# Mutating a minibinder against a CheW-like domain

The starting design is a 63-residue minibinder, with a tyrosine-rich N-terminal loop followed by three helices. Its target is a CheW-like domain-containing protein from Pseudomonadota. Nothing here is measured, and every structure and binding effect is a computational prediction.

Target: MSTAELPRQFLTFQLGGDMYAVGTGCVREIIEYGAVTSVPMLPPSIRGVINLRGAAVPVMDLGVRFHGRPTDVTRRSCIVVLEVQGGQRTQVLGVVVDAVSEVLEIGADAIEPAPDFGARVRTDFILGMAKQGDGFVILLNIERVLGEDDYQQLAAIPAA

Starting design: QEYGPYYYKKLSPKSKIRLAKIQALKFLQDPTDRTFEYLSHILSYMNKDELREVLEEIKKELQ

The binder's loop runs along the target strand that carries E29, I30, I31 and E32, pairing with its backbone. Helix 1 reaches target E102 and V103 and the stretch from T24 to V27, while helix 2 faces target R28, E29 and R53. Each mutant is compared with its parent, the best design so far.

## Y7R and K60R

The Y7R/K60R mutant, modelled with the target, is seemingly a weaker binder. In the parent, loop residue Y7 pairs with the backbone of target I30, hydrogen-bonds to that of V100, and rests against I30, I31, C78 and V100. K60, in helix 3, has no lasting contact. The mutant cannot be placed reliably, but a charge may be unwelcome on that largely nonpolar patch.

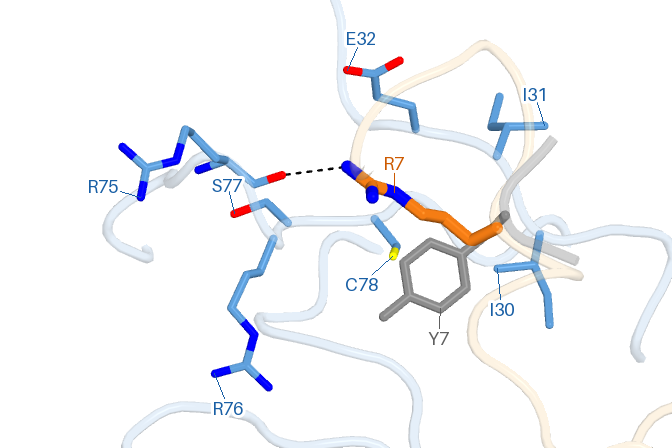
Y7R near target I30, I31, E32 and C78, with the old side chain gray, the new one orange and target residues blue. Dashes in these pictures mark polar contacts in a single prediction; the discussion ignores those that don't recur across predictions.

## Y3F and Y8W

According to the model, Y3F with Y8W greatly decreases binding. Both sit in the loop, Y3 against target I31 and L52, and Y8 against target E29 and I30, with a hydrogen bond to the I30 backbone. One replacement removes a hydroxyl and the other adds bulk. With the mutant's position uncertain, contacts cannot show which matters.

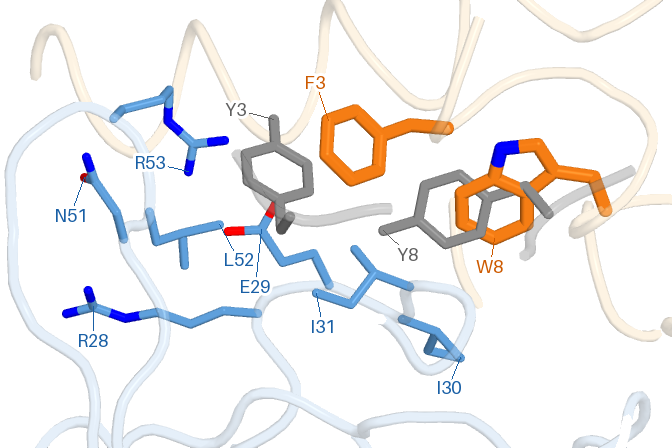
Y3F and Y8W laid onto the parent's pose, near target E29, I30, I31 and L52.

## R18E and L19Y

R18E with L19Y is predicted to be a large setback. In helix 1, R18 lies against target Q9 and V103 and hydrogen-bonds to the V103 backbone, while L19 grazes target T24, I30 and V103. No dependable pose emerges. Glutamate lacks arginine's reach and hydrogen-bond donors, and tyrosine may crowd its neighbours.

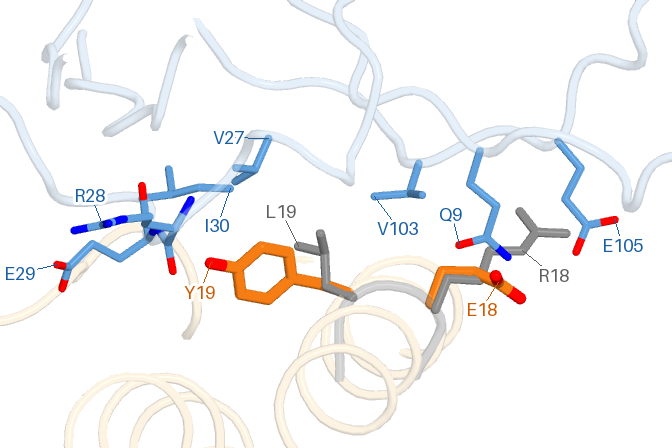
R18E and L19Y laid onto the parent's pose, near target Q9, I30, V103 and E105.

## E2G and K10A

It seems from the prediction that E2G/K10A binds less strongly than the parent. Loop residue E2 only brushes target N51, whereas K10 forms a salt bridge with target E32. Alanine cannot make that bridge, a plausible cost, although the mutant's placement is unresolved.

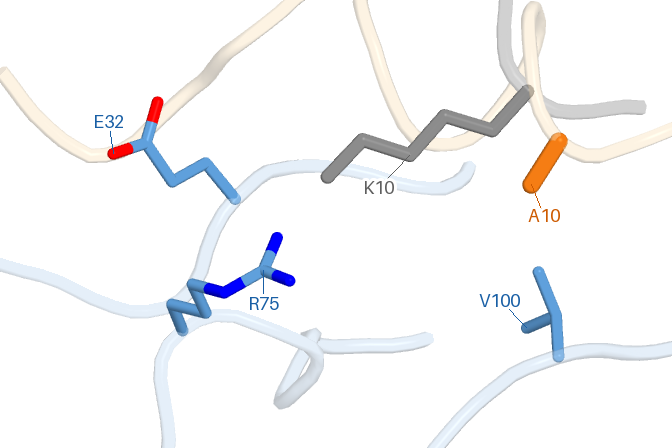
K10A near target E32, R75 and V100.

## Y3F and R34K

Y3F with R34K appears detrimental to predicted binding. Phenylalanine retains the ring that meets target I31 and L52, and lysine retains the helix 2 positive charge near target R53. Both changes are conservative, yet the model finds no firm pose, and the parent's contacts do not explain why.

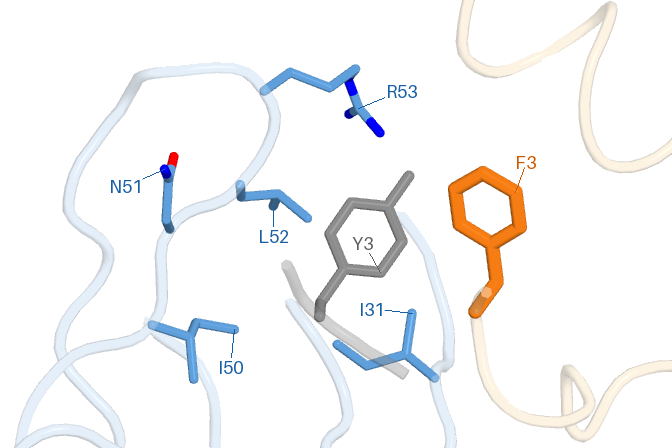
Y3F laid onto the parent's pose, near target I31, L52 and R53.

## Y6R and Y38I

There is reason to expect that Y6R with Y38I makes binding weaker. Y6, in the loop, hydrogen-bonds to target E29 and R53 and leans on E29 and I31. Y38, in helix 2, covers target R28 and E29. The new arrangement is uncertain, but both rings are gone, and R6 could be repelled by target R53.

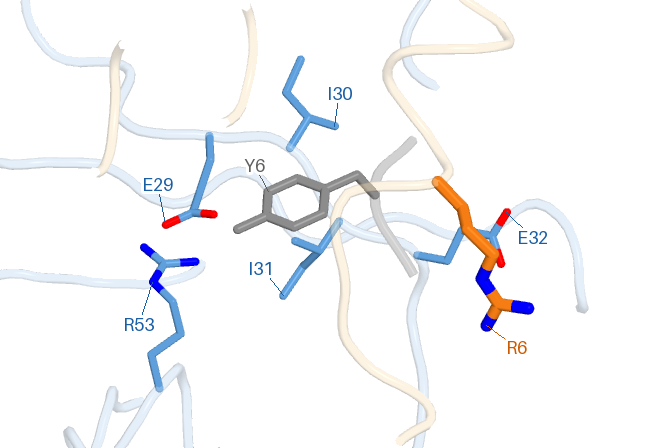
Y6R near target E29, I31 and R53.

## Y38F and E61N

The modelled Y38F/E61N mutant is seemingly a weaker binder. Y38 loses its hydroxyl beside target R28 and E29, and E61, which has no stable contact from helix 3, loses its charge. The hydroxyl may suit those charged neighbours, but no trustworthy pose supports this.

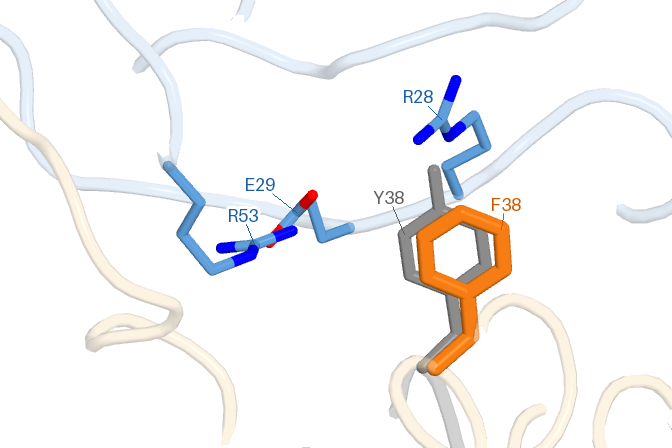
Y38F near target R28, E29 and R53.

## R18K and E37Y

According to the model, R18K with E37Y decreases binding. Lysine keeps the charge of R18 but offers fewer donors for the backbone of target V103. Tyrosine cannot reproduce the salt bridge from E37, in helix 2, to target R53. Either could matter, and the mutant is not placed with confidence.

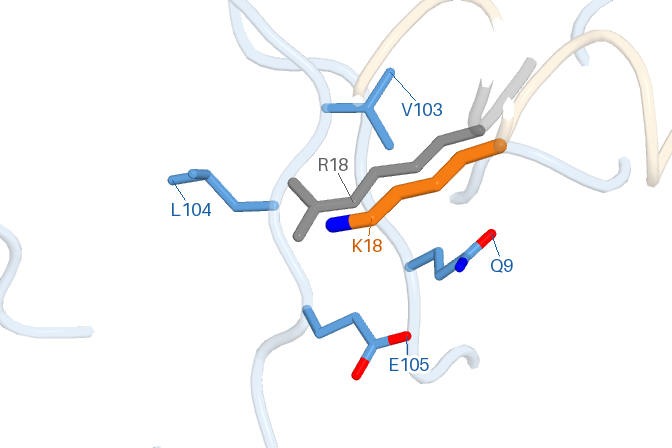
R18K near target Q9, V103, L104 and E105.

## Y6N and L11H

Y6N with L11H comes out as a neutral change in predicted binding. N6 trades the tyrosine's contacts with target E29, I31 and R53 for a hydrogen bond and close contact with E32. Loop residue L11 only skims the target, whereas H11 bonds to the backbone of target V100 and meets S101 and E102. Meanwhile, binder P5 and Y7 lose their backbone pairing with the target strand, so gains and losses may cancel.

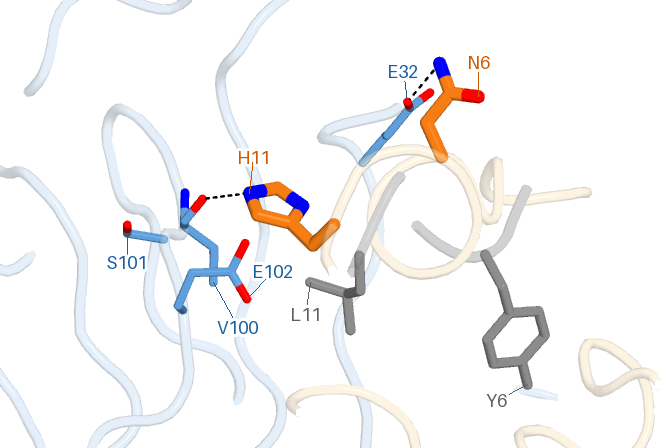
Y6N and L11H, with the parent laid onto the new pose, near target E32, V100, S101 and E102.

## P5K and Y7Q

It seems that P5K/Y7Q binds about as strongly as the parent in the model. K5 keeps the proline's backbone bond to target E32 but not its snug contact. Q7 still pairs with target I30 and touches I30, I31 and C78, exchanging V100 for E32. The bond from binder Y8 to target I30 and the K10 salt bridge disappear. Evidently position 7 can do without a ring here.

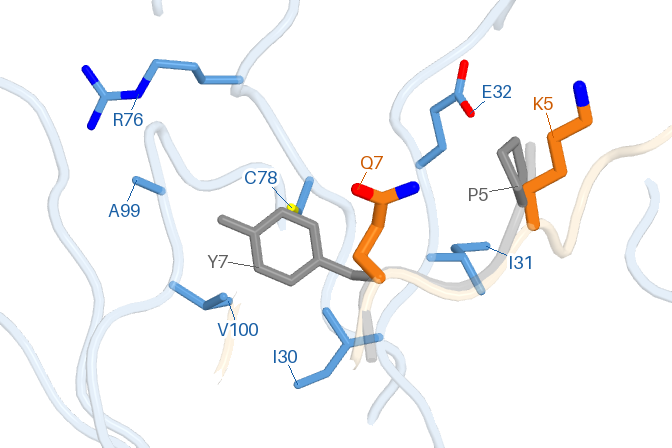
P5K and Y7Q near target I30, I31, E32, C78 and V100.

## E2N and Q23D

E2N with Q23D appears highly detrimental to predicted binding. E2 has only marginal contact with target N51, but Q23, in helix 1, hydrogen-bonds to the backbone of target V27. Aspartate is shorter and cannot donate a hydrogen bond. That is a possible cause, unconfirmed because the mutant's pose is unreliable.

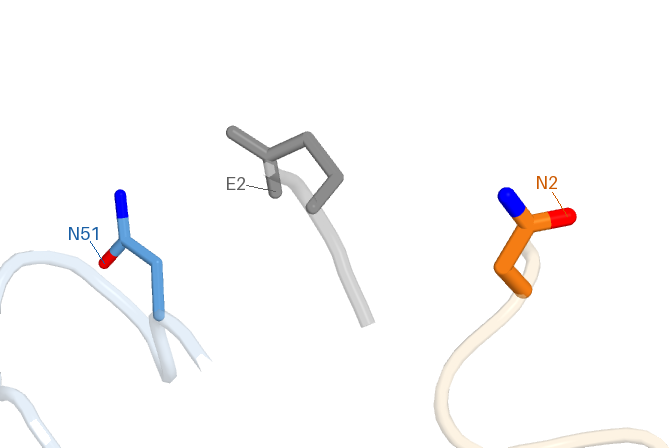
E2N laid onto the parent's pose, near target N51.

## Y7L and K10R

There is reason to expect that Y7L with K10R makes binding weaker. Leucine lacks the hydroxyl available to the backbone of target V100, while arginine could in principle still pair with target E32. No clear pose results. Glutamine was tolerated at position 7, so nonpolar character alone is probably not what this site needs.

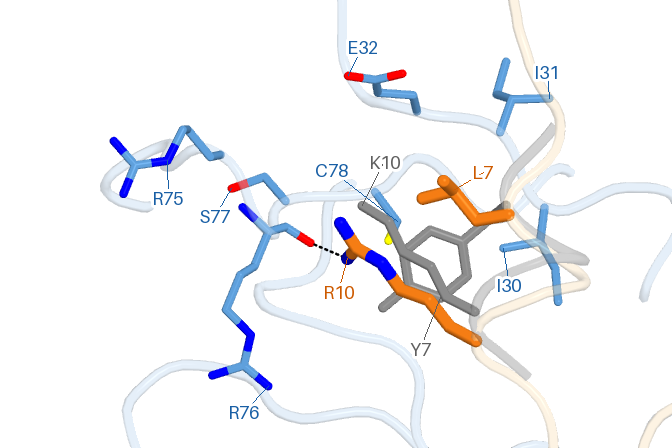
Y7L and K10R near target I30, I31, E32 and C78.

## Y8E and I22T

The Y8E/I22T mutant, modelled with the target, is seemingly a much stronger binder. E8 preserves the tyrosine's contacts with target E29 and I30, including the bond to the I30 backbone. In helix 1, I22 simply rests on target T24, while T22 keeps that contact and adds hydrogen bonds to target Q9 and T24. A small hydroxyl-bearing side chain plausibly suits these polar partners.

Elsewhere, binder R34 gains a salt bridge with target E83, Y6 reaches target L52, and L19 meets target V27. Y6 loses its bond to target E29, and Y7 its bond to target V100. Credit cannot be divided between the replacements, and both carry forward into the new parent.

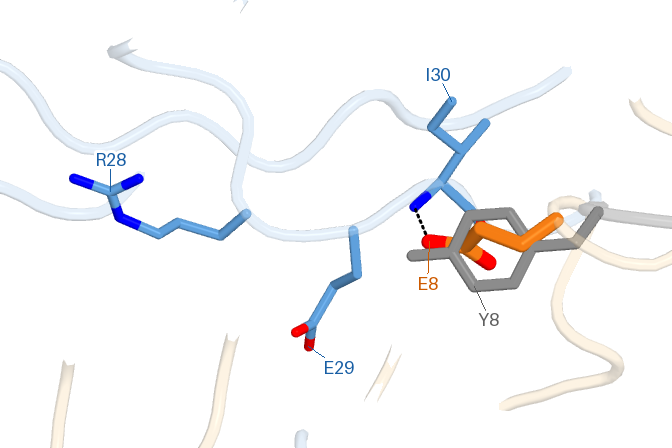
Y8E near target R28, E29 and I30.

## E8R and Y38F

According to the model, E8R with Y38F sharply decreases binding. The charge reverses at position 8, beside target E29 and I30, and Y38 loses its hydroxyl next to target R28. The mutant has no convincing placement. Repulsion between the new arginine and target R28 is conceivable, though Y38F also featured in an earlier setback.

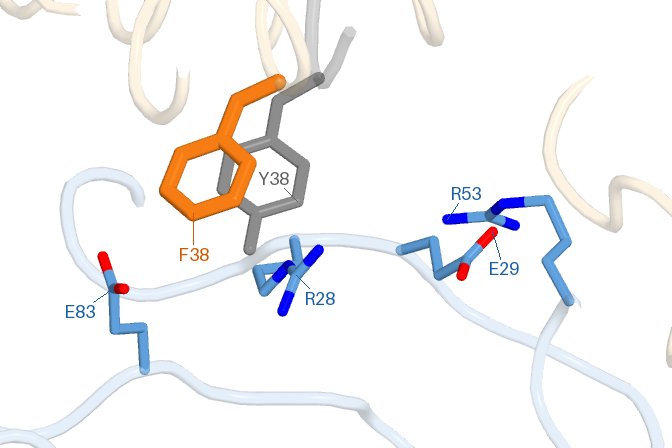
Y38F near target R28, E29, R53 and E83.

## L11Y and Q29A

L11Y with Q29A is a large predicted setback. L11 lightly touches target I30, V100 and S101, and binder Q29, in helix 1, has no persistent contact. The complex is too uncertain to read. Since histidine was tolerated at position 11 in the earlier parent, the larger tyrosine may simply not fit.

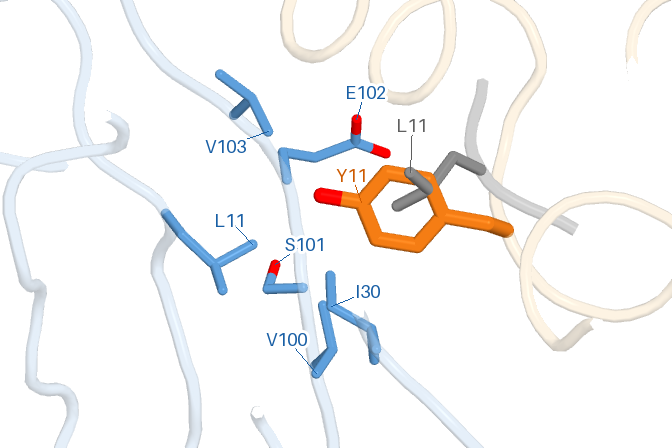
Binder L11Y near target I30, V100, S101, E102 and V103.

## E8R and Q29L

It seems from the prediction that E8R/Q29L binds far less strongly than the parent. Binder R8 holds none of the glutamate's contacts with target E29 and I30, and binder position 29 remains unengaged. S15 gains contact with target E102, but the loop loosens as Y3 leaves target G34 and I79 and P5 loses its backbone bond to target E32. Both E8R mutants fare badly, which implicates arginine without isolating it.

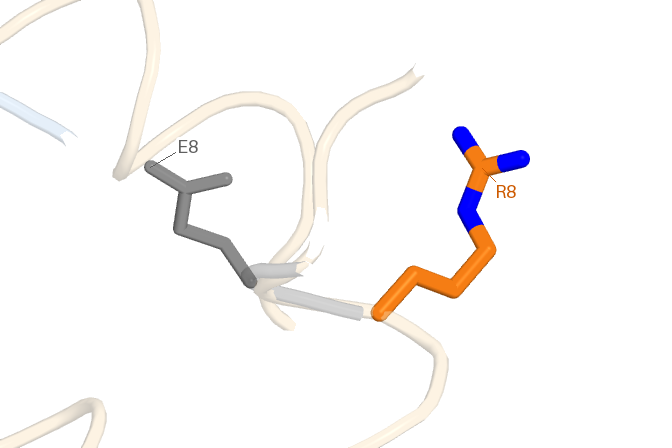
E8R, with the parent laid onto the new pose and no target residue close enough to draw.

## G4Y and H41R

G4Y with H41R appears beneficial to predicted binding. Loop residue G4 hardly reaches target I31 and E32. Y4 nestles against target I31, G34, A35, I50 and L52 and hydrogen-bonds to the A35 backbone, while binder Y3 gives up I31 and G34. In helix 2, H41 lies against target E29, whereas R41 only grazes R28 and E29. Covering a nonpolar patch with a ring is the likelier source of the gain, though it is not tested alone. Both replacements join the parent.

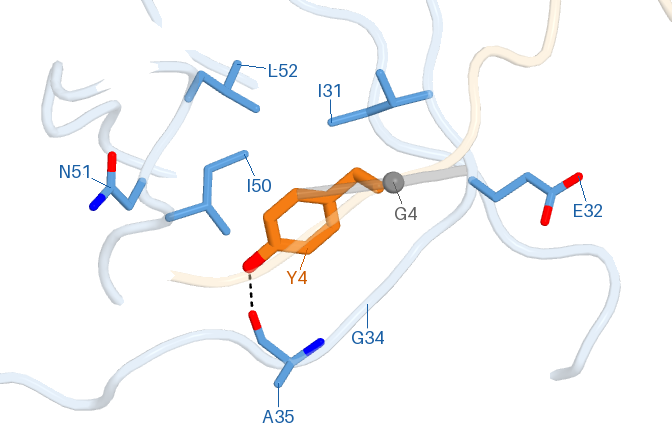
G4Y near target I31, G34, A35, I50 and L52.

## Y7R and K9G

There is reason to expect that Y7R with K9G makes binding much weaker. R7 keeps the backbone pairing with target I30 and still meets I31 and C78, but exchanges V100 for E32. Loop position 9 has no lasting contact either way. Binder Y4 slips off target L52, the K10 salt bridge breaks, and R41 approaches the like charge of target R53.

The tolerated Q7 makes the same exchange, so that alone is an unlikely explanation. Arginine's charge near target R75 and R76, or glycine's flexibility, may be responsible.

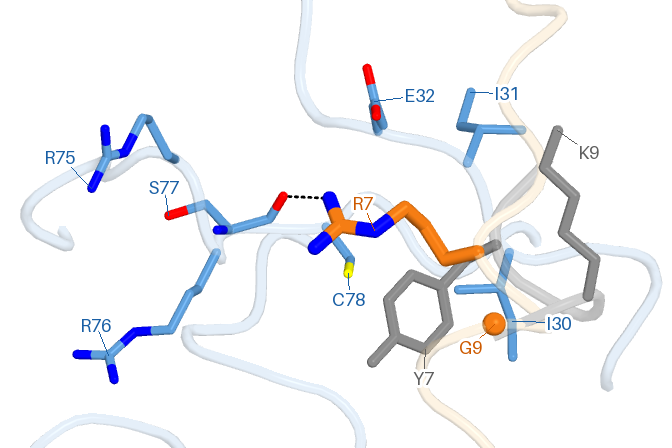
Y7R and K9G near target I30, I31, E32, R75, R76 and C78.

## P5K and I58V

The modelled P5K/I58V mutant is seemingly no different as a binder. K5 retains both the backbone bond and the contact with target E32, and position 58, in helix 3, stays out of the interface. R41 gains a salt bridge with target E29 but nears R53, Y6 regains its bond to target E29, and Y4 leaves target G34. Position 5 probably contributes mainly through its backbone. The parent is unchanged.

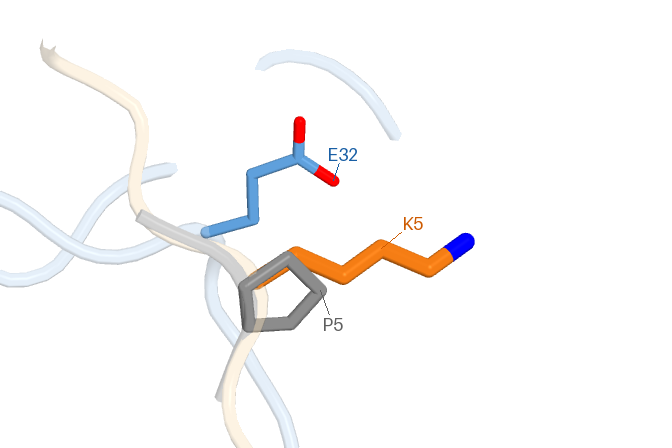
P5K beside target E32.

## What this target wants

The best design carries G4Y, Y8E, I22T and H41R. It is predicted to bind far better than the starting design, with a confidently modelled interface.

Final design: QEYYPYYEKKLSPKSKIRLAKTQALKFLQDPTDRTFEYLSRILSYMNKDELREVLEEIKKELQ

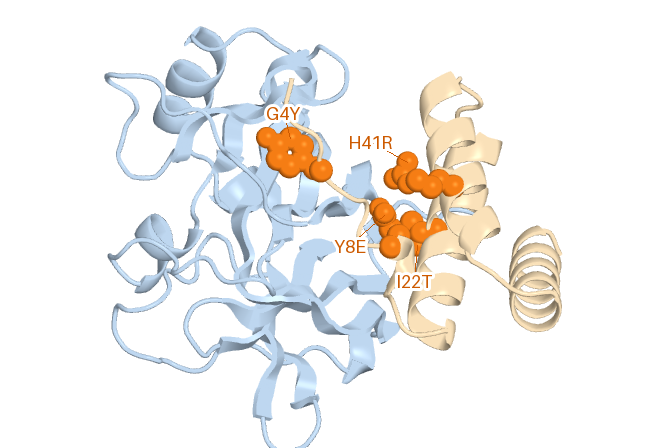
The final complex, with the target pale blue, the binder pale orange and side chains that differ from the start as orange spheres.

The predictions favor a loop whose positions 5 and 7 pair with the backbone of target E32 and I30. Around that pairing, they favor tyrosine at 4 for the patch around target I31, I50 and L52, glutamate at 8 beside I30, and lysine at 10 opposite E32. Position 7 accepts tyrosine or neutral, polar glutamine, and position 5 accepts proline or lysine.

Along helix 1, the favored side chains form hydrogen bonds. S15, helped by nearby S12, engages target E102, R18 holds the backbone of target V103, T22 bridges target Q9 and T24, and Q23 and K26 reach the backbone of target T24 and G25. Beyond it, the best design lays Y38 over target R28 and E29 and makes salt bridges from R34 to target E83 and from E61 to target R8.

The predictions disfavor arginine at 7 or 8, acidic residues at 18 or 23, larger rings at 8, 11 or 19, and removing the hydroxyl of Y3 or Y38. Every replacement is tested alongside another, so these preferences remain inferences about single positions.